Designing a nanobody against a Salipaludibacillus lipoprotein

The starting design is a nanobody (VHH) whose three CDR loops sit across helices and a neighbouring strand of the target, a small peptidoglycan-associated lipoprotein from Salipaludibacillus. All structures and binding changes here are computed, and none is confirmed by measurement.

Target: MSRMLLIIFMSSCFYLTSCGSQAIVSNYPFLDTDGEEDTAVTILFSDDHDYSTENNYYDALIDVQQKHPNKLSNVNIVSQTDTELVQFYEIEQFPTLLLVDDLEVMLRIEGEKDVTSIYSKLDSTVKKQQERSS

Starting design: QVQLQESGGGLVQPGGSLRLSCTASESSFIIQEMGWYRQISGKERELVARITNPNTSIDYSDSVKGRFTITRDNTKNTVYLQMNSLKRGDTAVYYCNAKLITYSGREEIWGQGTQVTVSS

Backbone model:
Amino acid sequence: MSRMLLIIFMSSCFYLTSCGSQAIVSNYPFLDTDGEEDTAVTILFSDDHDYSTENNYYDALIDVQQKHPNKLSNVNIVSQTDTELVQFYEIEQFPTLLLVDDLEVMLRIEGEKDVTSIYSKLDSTVKKQQERSS
Amino acid sequence: QVQLQESGGGLVQPGGSLRLSCTASESSFIIQEMGWYRQISGKERELVARITNPNTSIDYSDSVKGRFTITRDNTKNTVYLQMNSLKRGDTAVYYCNAKLITYSGREEIWGQGTQVTVSS
């Protein structure tokens, strides 16, 4: 799955979008898992002015990490001021949580949510990825 | 309670190398930053190297640039400090430090320290 996405991005390199994917990994090396098939890249887009809306995301992420060890990367917390990555993933609300595999968004959760809702979506996404790998 | 387990210290001759490792226990946290500080006898604790989320920003003190390399294994909550070309002035207790998010909120924790001695 993830290596096919790299081929798709490379094949459209003659279009503006594919050239952006090479540049984005150069500036954000944490996006390149280098063949870690069982580990999704976890990104939380954060509002530097108010962290209080993010607590439920952190609690849910900790819960999922305990349930599914080594299935999620450490959380990469990205400021709303990082305009390059915010634009690349088209982030319009904060907080926003992404799970990403080879730059492809597998899960997007936007805005203030309760812990149970965030956990359920994370847990379901991790389980689907495991089933596809088996 | 999250704890940091340090290893890799010891006695080495000038010009030698050591590799320190530091592992955060359990998975009940989110790591924002990990790094190494040192306390040279008679001096205050000072930064050696740190790695910060999300862009893997790395800061080195001037005294170690080019000789020390910090790396992180995100899958094991582990940070490494490769120390090359060691000098007698690098003799210190080296402390692992982590800035974390836990169920209790944002926390900073320290390891117990590991002695590095550079002597002939």

Numbering runs sequentially along each chain, without an antibody scheme. In CDR1, Ile30 nestles among target Tyr58, Leu61, Ile62 and Val75, Ser28 hydrogen-bonds to target Gln66, and Gln32 rests on target Ile77. In CDR2, Asn53 bonds to the backbone of target Val75, while Pro54 covers target Phe30 and Asn76 through Val78. In CDR3, Ile101 meets target Tyr58, Arg106 meets target Tyr51, and Tyr103 lies along a helix, hydrogen-bonding to target Asp63 and Gln66. Each variant is built on the incumbent, the best design so far.

1. Variant F29W/I30L has a predicted affinity similar to the incumbent's and is not kept. In CDR1, Trp29 reaches target Gln65, Ser73 and Asn74, where phenylalanine only grazes Ile62 and Gln65. Leu30, however, keeps only target Ile62 of isoleucine's partners. The pose shifts, and gains and losses may cancel.

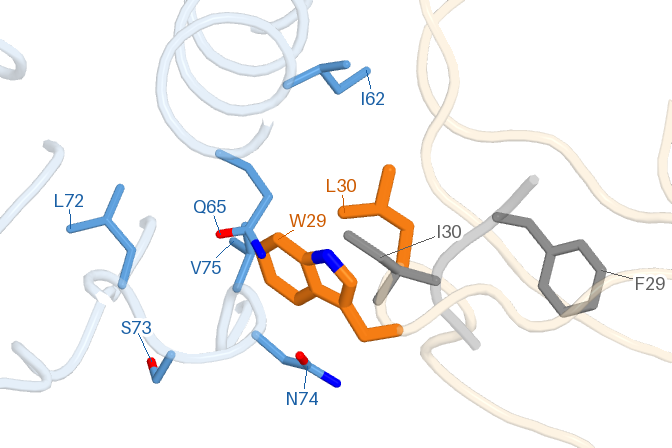
F29W/I30L near target Ile62, Gln65 and Asn74, with the old binder overlaid on the new pose, old side chains gray, new ones orange and target residues blue. Here and below, any dashes link polar atoms that lie close in one sampled model; a bond that most other predictions lack is treated as absent in the text.

2. The binder bearing T102P/R106N is predicted to engage the target far less tightly than the incumbent does, and is dropped. These CDR3 positions previously brush target Ile62 and pack against Tyr51, respectively, but the variant cannot be placed reliably. Proline may distort the loop, and asparagine lacks arginine's reach and charge.

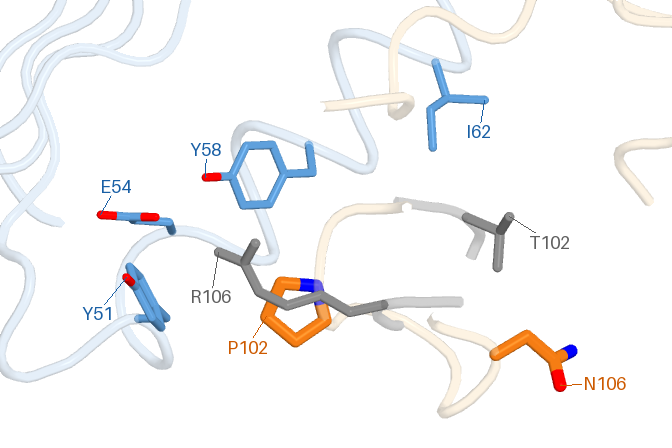
T102P/R106N overlaid on the earlier pose, near target Tyr51, Glu54, Tyr58 and Ile62.

3. Against the incumbent, I30Q/T102L is expected to lose heavily on binding and is discarded. No dependable pose emerges. Polar glutamine plausibly suits the hydrophobic patch around target Leu61, Ile62 and Val75 poorly, although the larger Leu102 in CDR3 may share the blame.

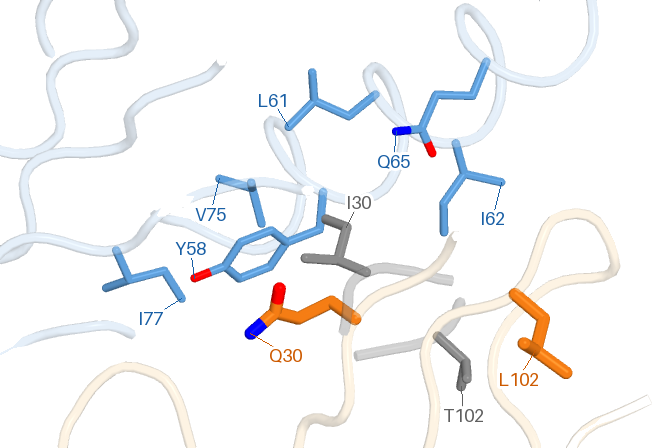
I30Q/T102L beside target Tyr58, Leu61, Ile62 and Val75.

4. Variant F29V/P54L/Y103L has far lower predicted affinity, so the incumbent stays. All three loops change, and the new contacts are uncertain. Leu103 lacks the hydroxyl that tyrosine offers target Asp63 and Gln66, and Leu54 may fit badly beside target Phe30, but neither effect is isolated.

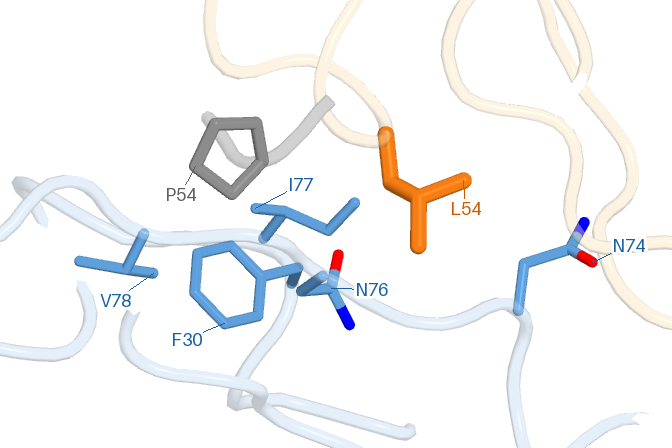
P54L overlaid on the earlier pose, near target Phe30, Asn76 and Ile77.

5. The binder bearing F29I is predicted to engage the target more tightly and becomes the incumbent. Both side chains merely skim target Ile62 and Gln65, so the benefit seems indirect. Binder Gln32 gains a hydrogen bond to the target's Val75 backbone and Arg106 gains one to target Ser46, while binder Ile30 and Pro54 lose some packing.

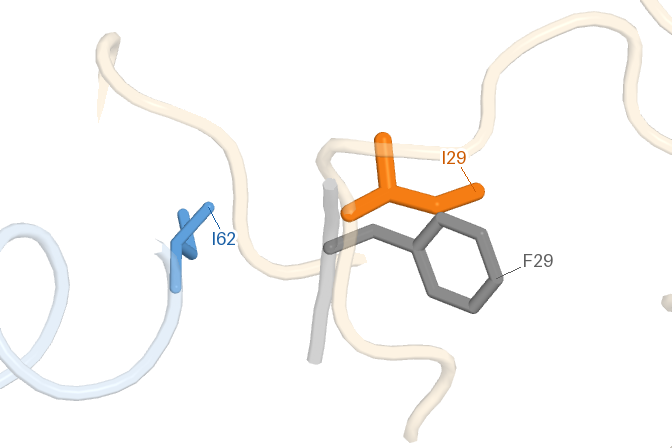
F29I beside target Ile62.

6. Against the incumbent, S28Y/P54V is expected to lose on binding and is set aside. Tyr28 leans on target Gln66, which serine now hardly reaches, but Val54 loosens proline's contact with target Phe30 and Asn76. A branched residue may sit awkwardly in this part of CDR2.

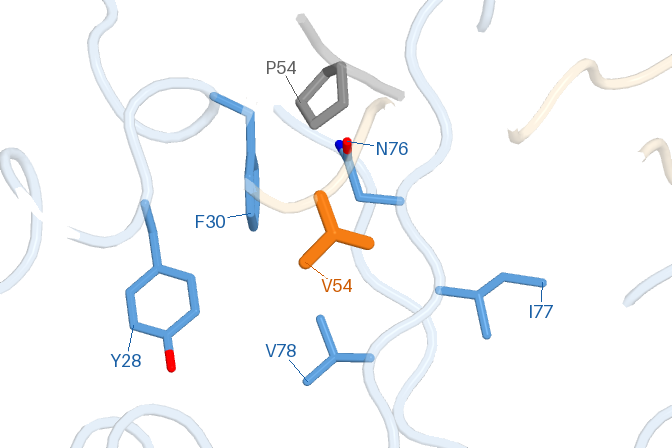
P54V near target Phe30 and Asn76, with the old binder overlaid on the new pose.

7. Variant I101L/Y103L has far lower computed affinity and is not kept. In the incumbent, Ile101 touches target Tyr58, and Tyr103 lies on target Asp59 and Ile62 while bonding to Asp63. The variant has no trustworthy pose. Y103L, shared with variant 4, is the likelier culprit because it removes both ring and hydroxyl.

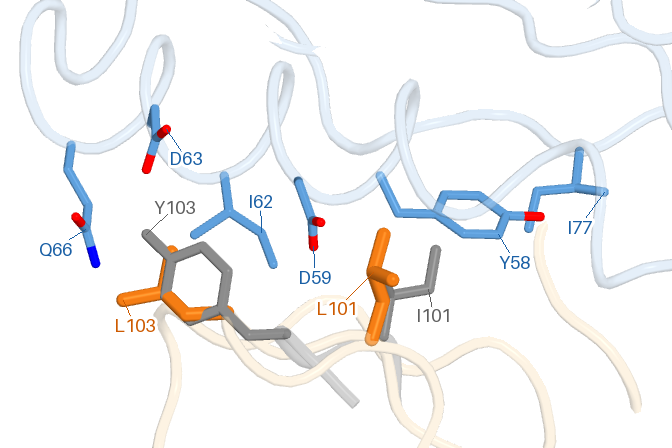
I101L/Y103L beside target Tyr58, Asp59, Ile62 and Asp63.

8. The binder bearing I31H/R106F is predicted to hold the target far less tightly, and the incumbent stands. Ile31 only grazes target Asn74, whereas Arg106 hydrogen-bonds to target Ser46 and Tyr58 and forms a salt bridge with Glu54. Phenylalanine can make none of these bonds, which may explain why no convincing pose appears.

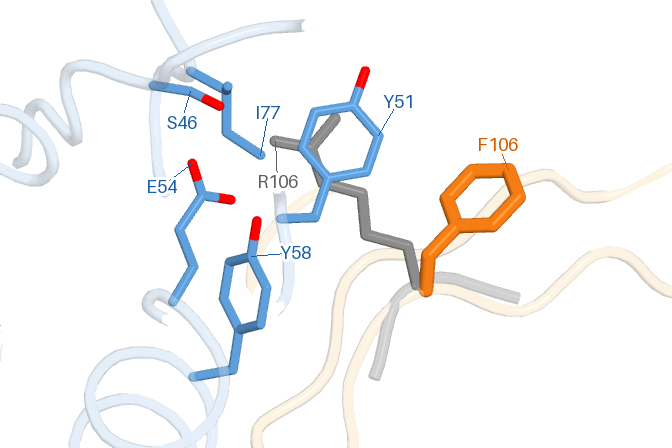
R106F overlaid on the earlier pose, near target Ser46, Tyr51, Glu54 and Tyr58.

9. Against the incumbent, T52S/P54G is expected to win on binding and is carried forward. Position 52 makes no lasting contact either way, and Gly54 gives up proline's packing on target Phe30 and Asn76. Binder Asn53 takes over those partners, and Thr56 bonds to the target's Phe30 backbone. Glycine's flexibility may let CDR2 settle more comfortably.

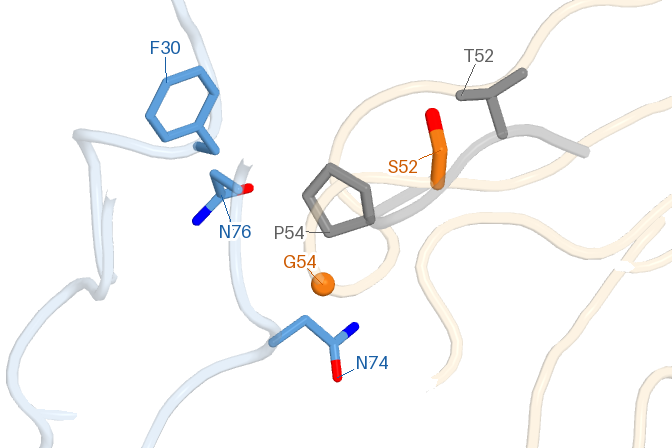
T52S/P54G beside target Phe30, Asn74 and Asn76.

10. Variant I30W has lower predicted affinity and is dropped. Tryptophan retains target Leu61, Ile62 and Val75 and adds Gln65, Ser73 and Asn74. Yet hydrogen bonds vanish between the binder's Ile29 backbone and target Gln65, and between binder Thr56 and target Phe30. The bulky ring probably displaces its neighbours.

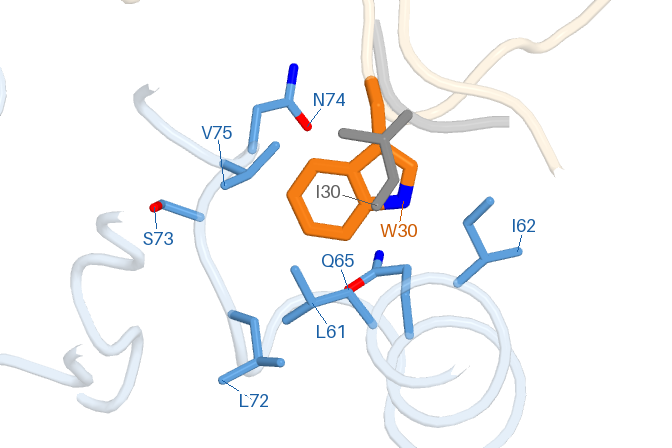
I30W among target Leu61, Ile62, Gln65 and Val75.

11. The binder bearing N53Y is predicted to engage the target about as tightly as the incumbent, which stays. This CDR2 residue trades target Phe30 and Asn76 for Asn74. A new backbone bond from binder Ile31 to target Asn74 may offset Thr56 losing its hold on target Phe30.

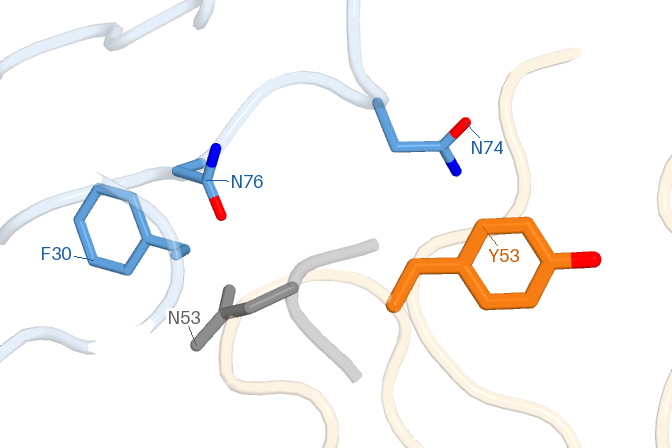
N53Y beside target Phe30, Asn74 and Asn76.

12. Against the incumbent, S28Y/G105W is expected to lose heavily and is discarded. Tyr28 exchanges serine's hydrogen bond to target Gln66 for packing on Gln65. In CDR3, glycine lies near target Asn55 and Tyr58, but Trp105 finds no stable partner. The pose shifts, perhaps to accommodate the bulk, and CDR1 loses bonds to target Gln65 and Val75.

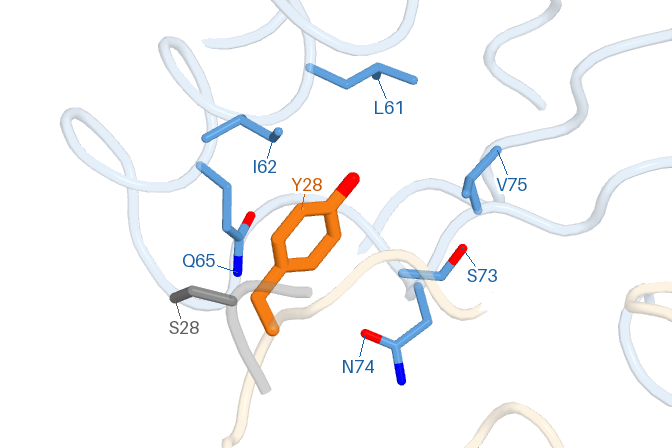
S28Y near target Ile62 and Gln65, with the old binder overlaid on the new pose.

13. Variant Q32T has similar predicted affinity and is not adopted. Threonine still rests on target Ile77 but lacks glutamine's bond to the Val75 backbone, suggesting that this bond adds little.

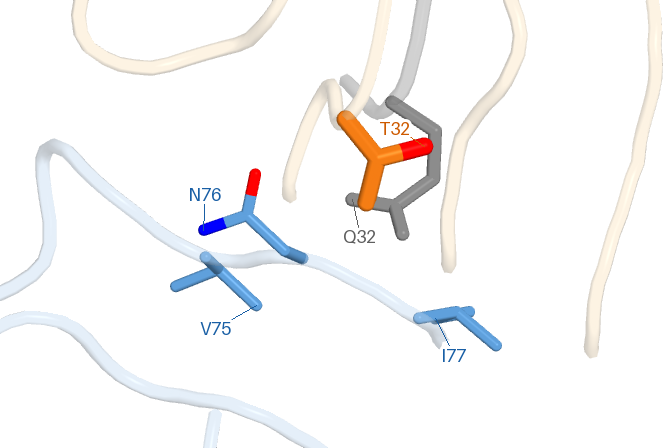
Q32T beside target Val75, Asn76 and Ile77.

14. The binder bearing Q32L/I101L is predicted to engage the target more tightly and becomes the incumbent. Leu32 replaces the bond to target Val75 with packing on both Val75 and Ile77. Leu101 keeps target Tyr58 but releases Ile77. Nonpolar cover for the strand is a plausible gain, though either substitution may contribute.

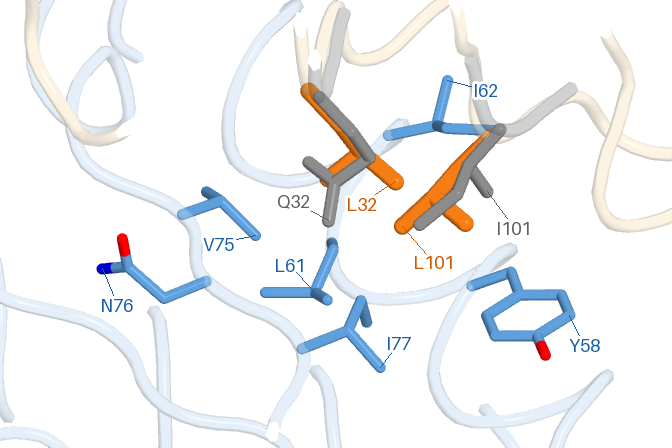
Q32L/I101L beside target Tyr58, Val75 and Ile77.

15. Against the incumbent, R106T is expected to lose heavily on binding and is not kept. Arginine bonds to target Ser46, Tyr51 and Tyr58, lies against both tyrosines and Ile77, and pairs with Glu54. With short, neutral threonine, no reliable pose remains. This lone substitution points to Arg106 as an anchor.

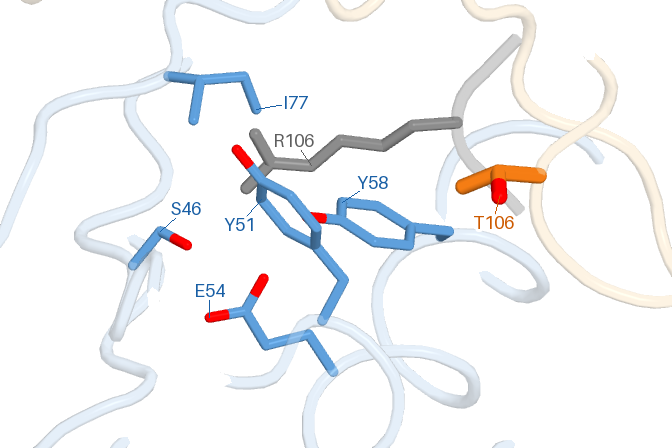
R106T among target Ser46, Tyr51, Glu54 and Tyr58.

16. Variant N53G/T56L/E107A has higher predicted affinity and is adopted. Gly53 surrenders asparagine's packing and its bond to target Asn76, while Leu56 keeps target Phe30 and adds Thr33. Position 107 in CDR3 has no persistent contact before or after. Leucine's larger nonpolar surface may help, but the three effects cannot be separated.

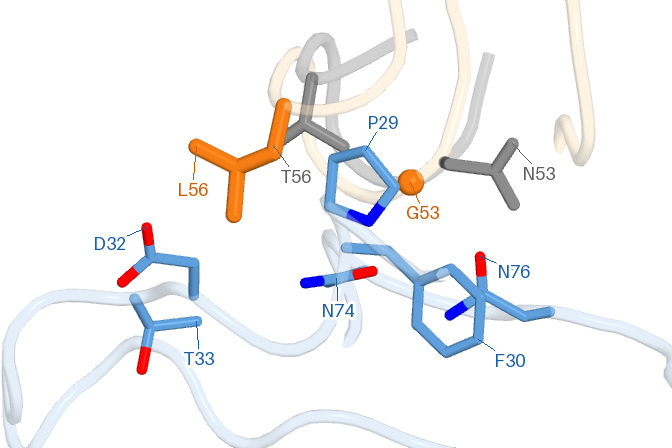
N53G/T56L beside target Phe30, Thr33 and Asn76.

The best design overall carries F29I/Q32L/T52S/N53G/P54G/T56L/I101L/E107A. It is predicted to bind far better than the start, with a confidently modelled interface.

Final design: QVQLQESGGGLVQPGGSLRLSCTASESSIIILEMGWYRQISGKERELVARISGGNLSIDYSDSVKGRFTITRDNTKNTVYLQMNSLKRGDTAVYYCNAKLLTYSGRAEIWGQGTQVTVSS

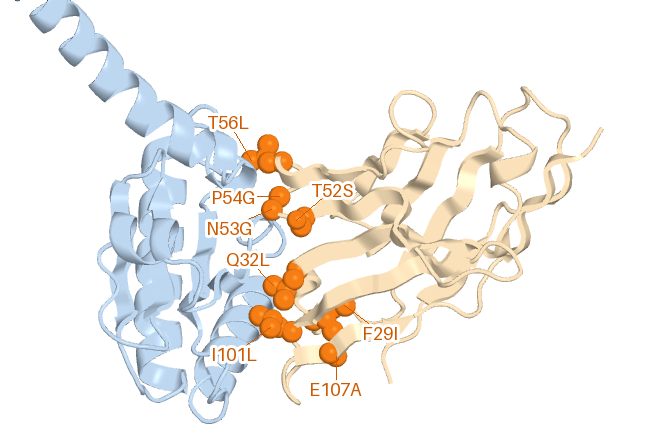
The whole final complex, with the target pale blue, the binder pale orange and side chains that differ from the start as orange spheres.

The predictions favor arginine at binder position 106, where length and charge suit target Glu54, Ser46, Tyr51 and Tyr58. They also favor Ile30 on the patch of target Leu61, Ile62 and Val75. On evidence from combined substitutions, they prefer Tyr103 for its bond to target Asp63, and leucines at 32, 56 and 101 against target Val75 and Ile77, Phe30 and Thr33, and Tyr58, respectively. Around these contacts, the binder fares well with Ile29, whose backbone bonds to target Gln65, and with glycines at 53 and 54. The predictions argue against replacing binder Arg106 or Tyr103 and against tryptophan at 30, and more tentatively against a polar residue at 30, branched residues at 54, changes at 102, and large rings at 28 or 105.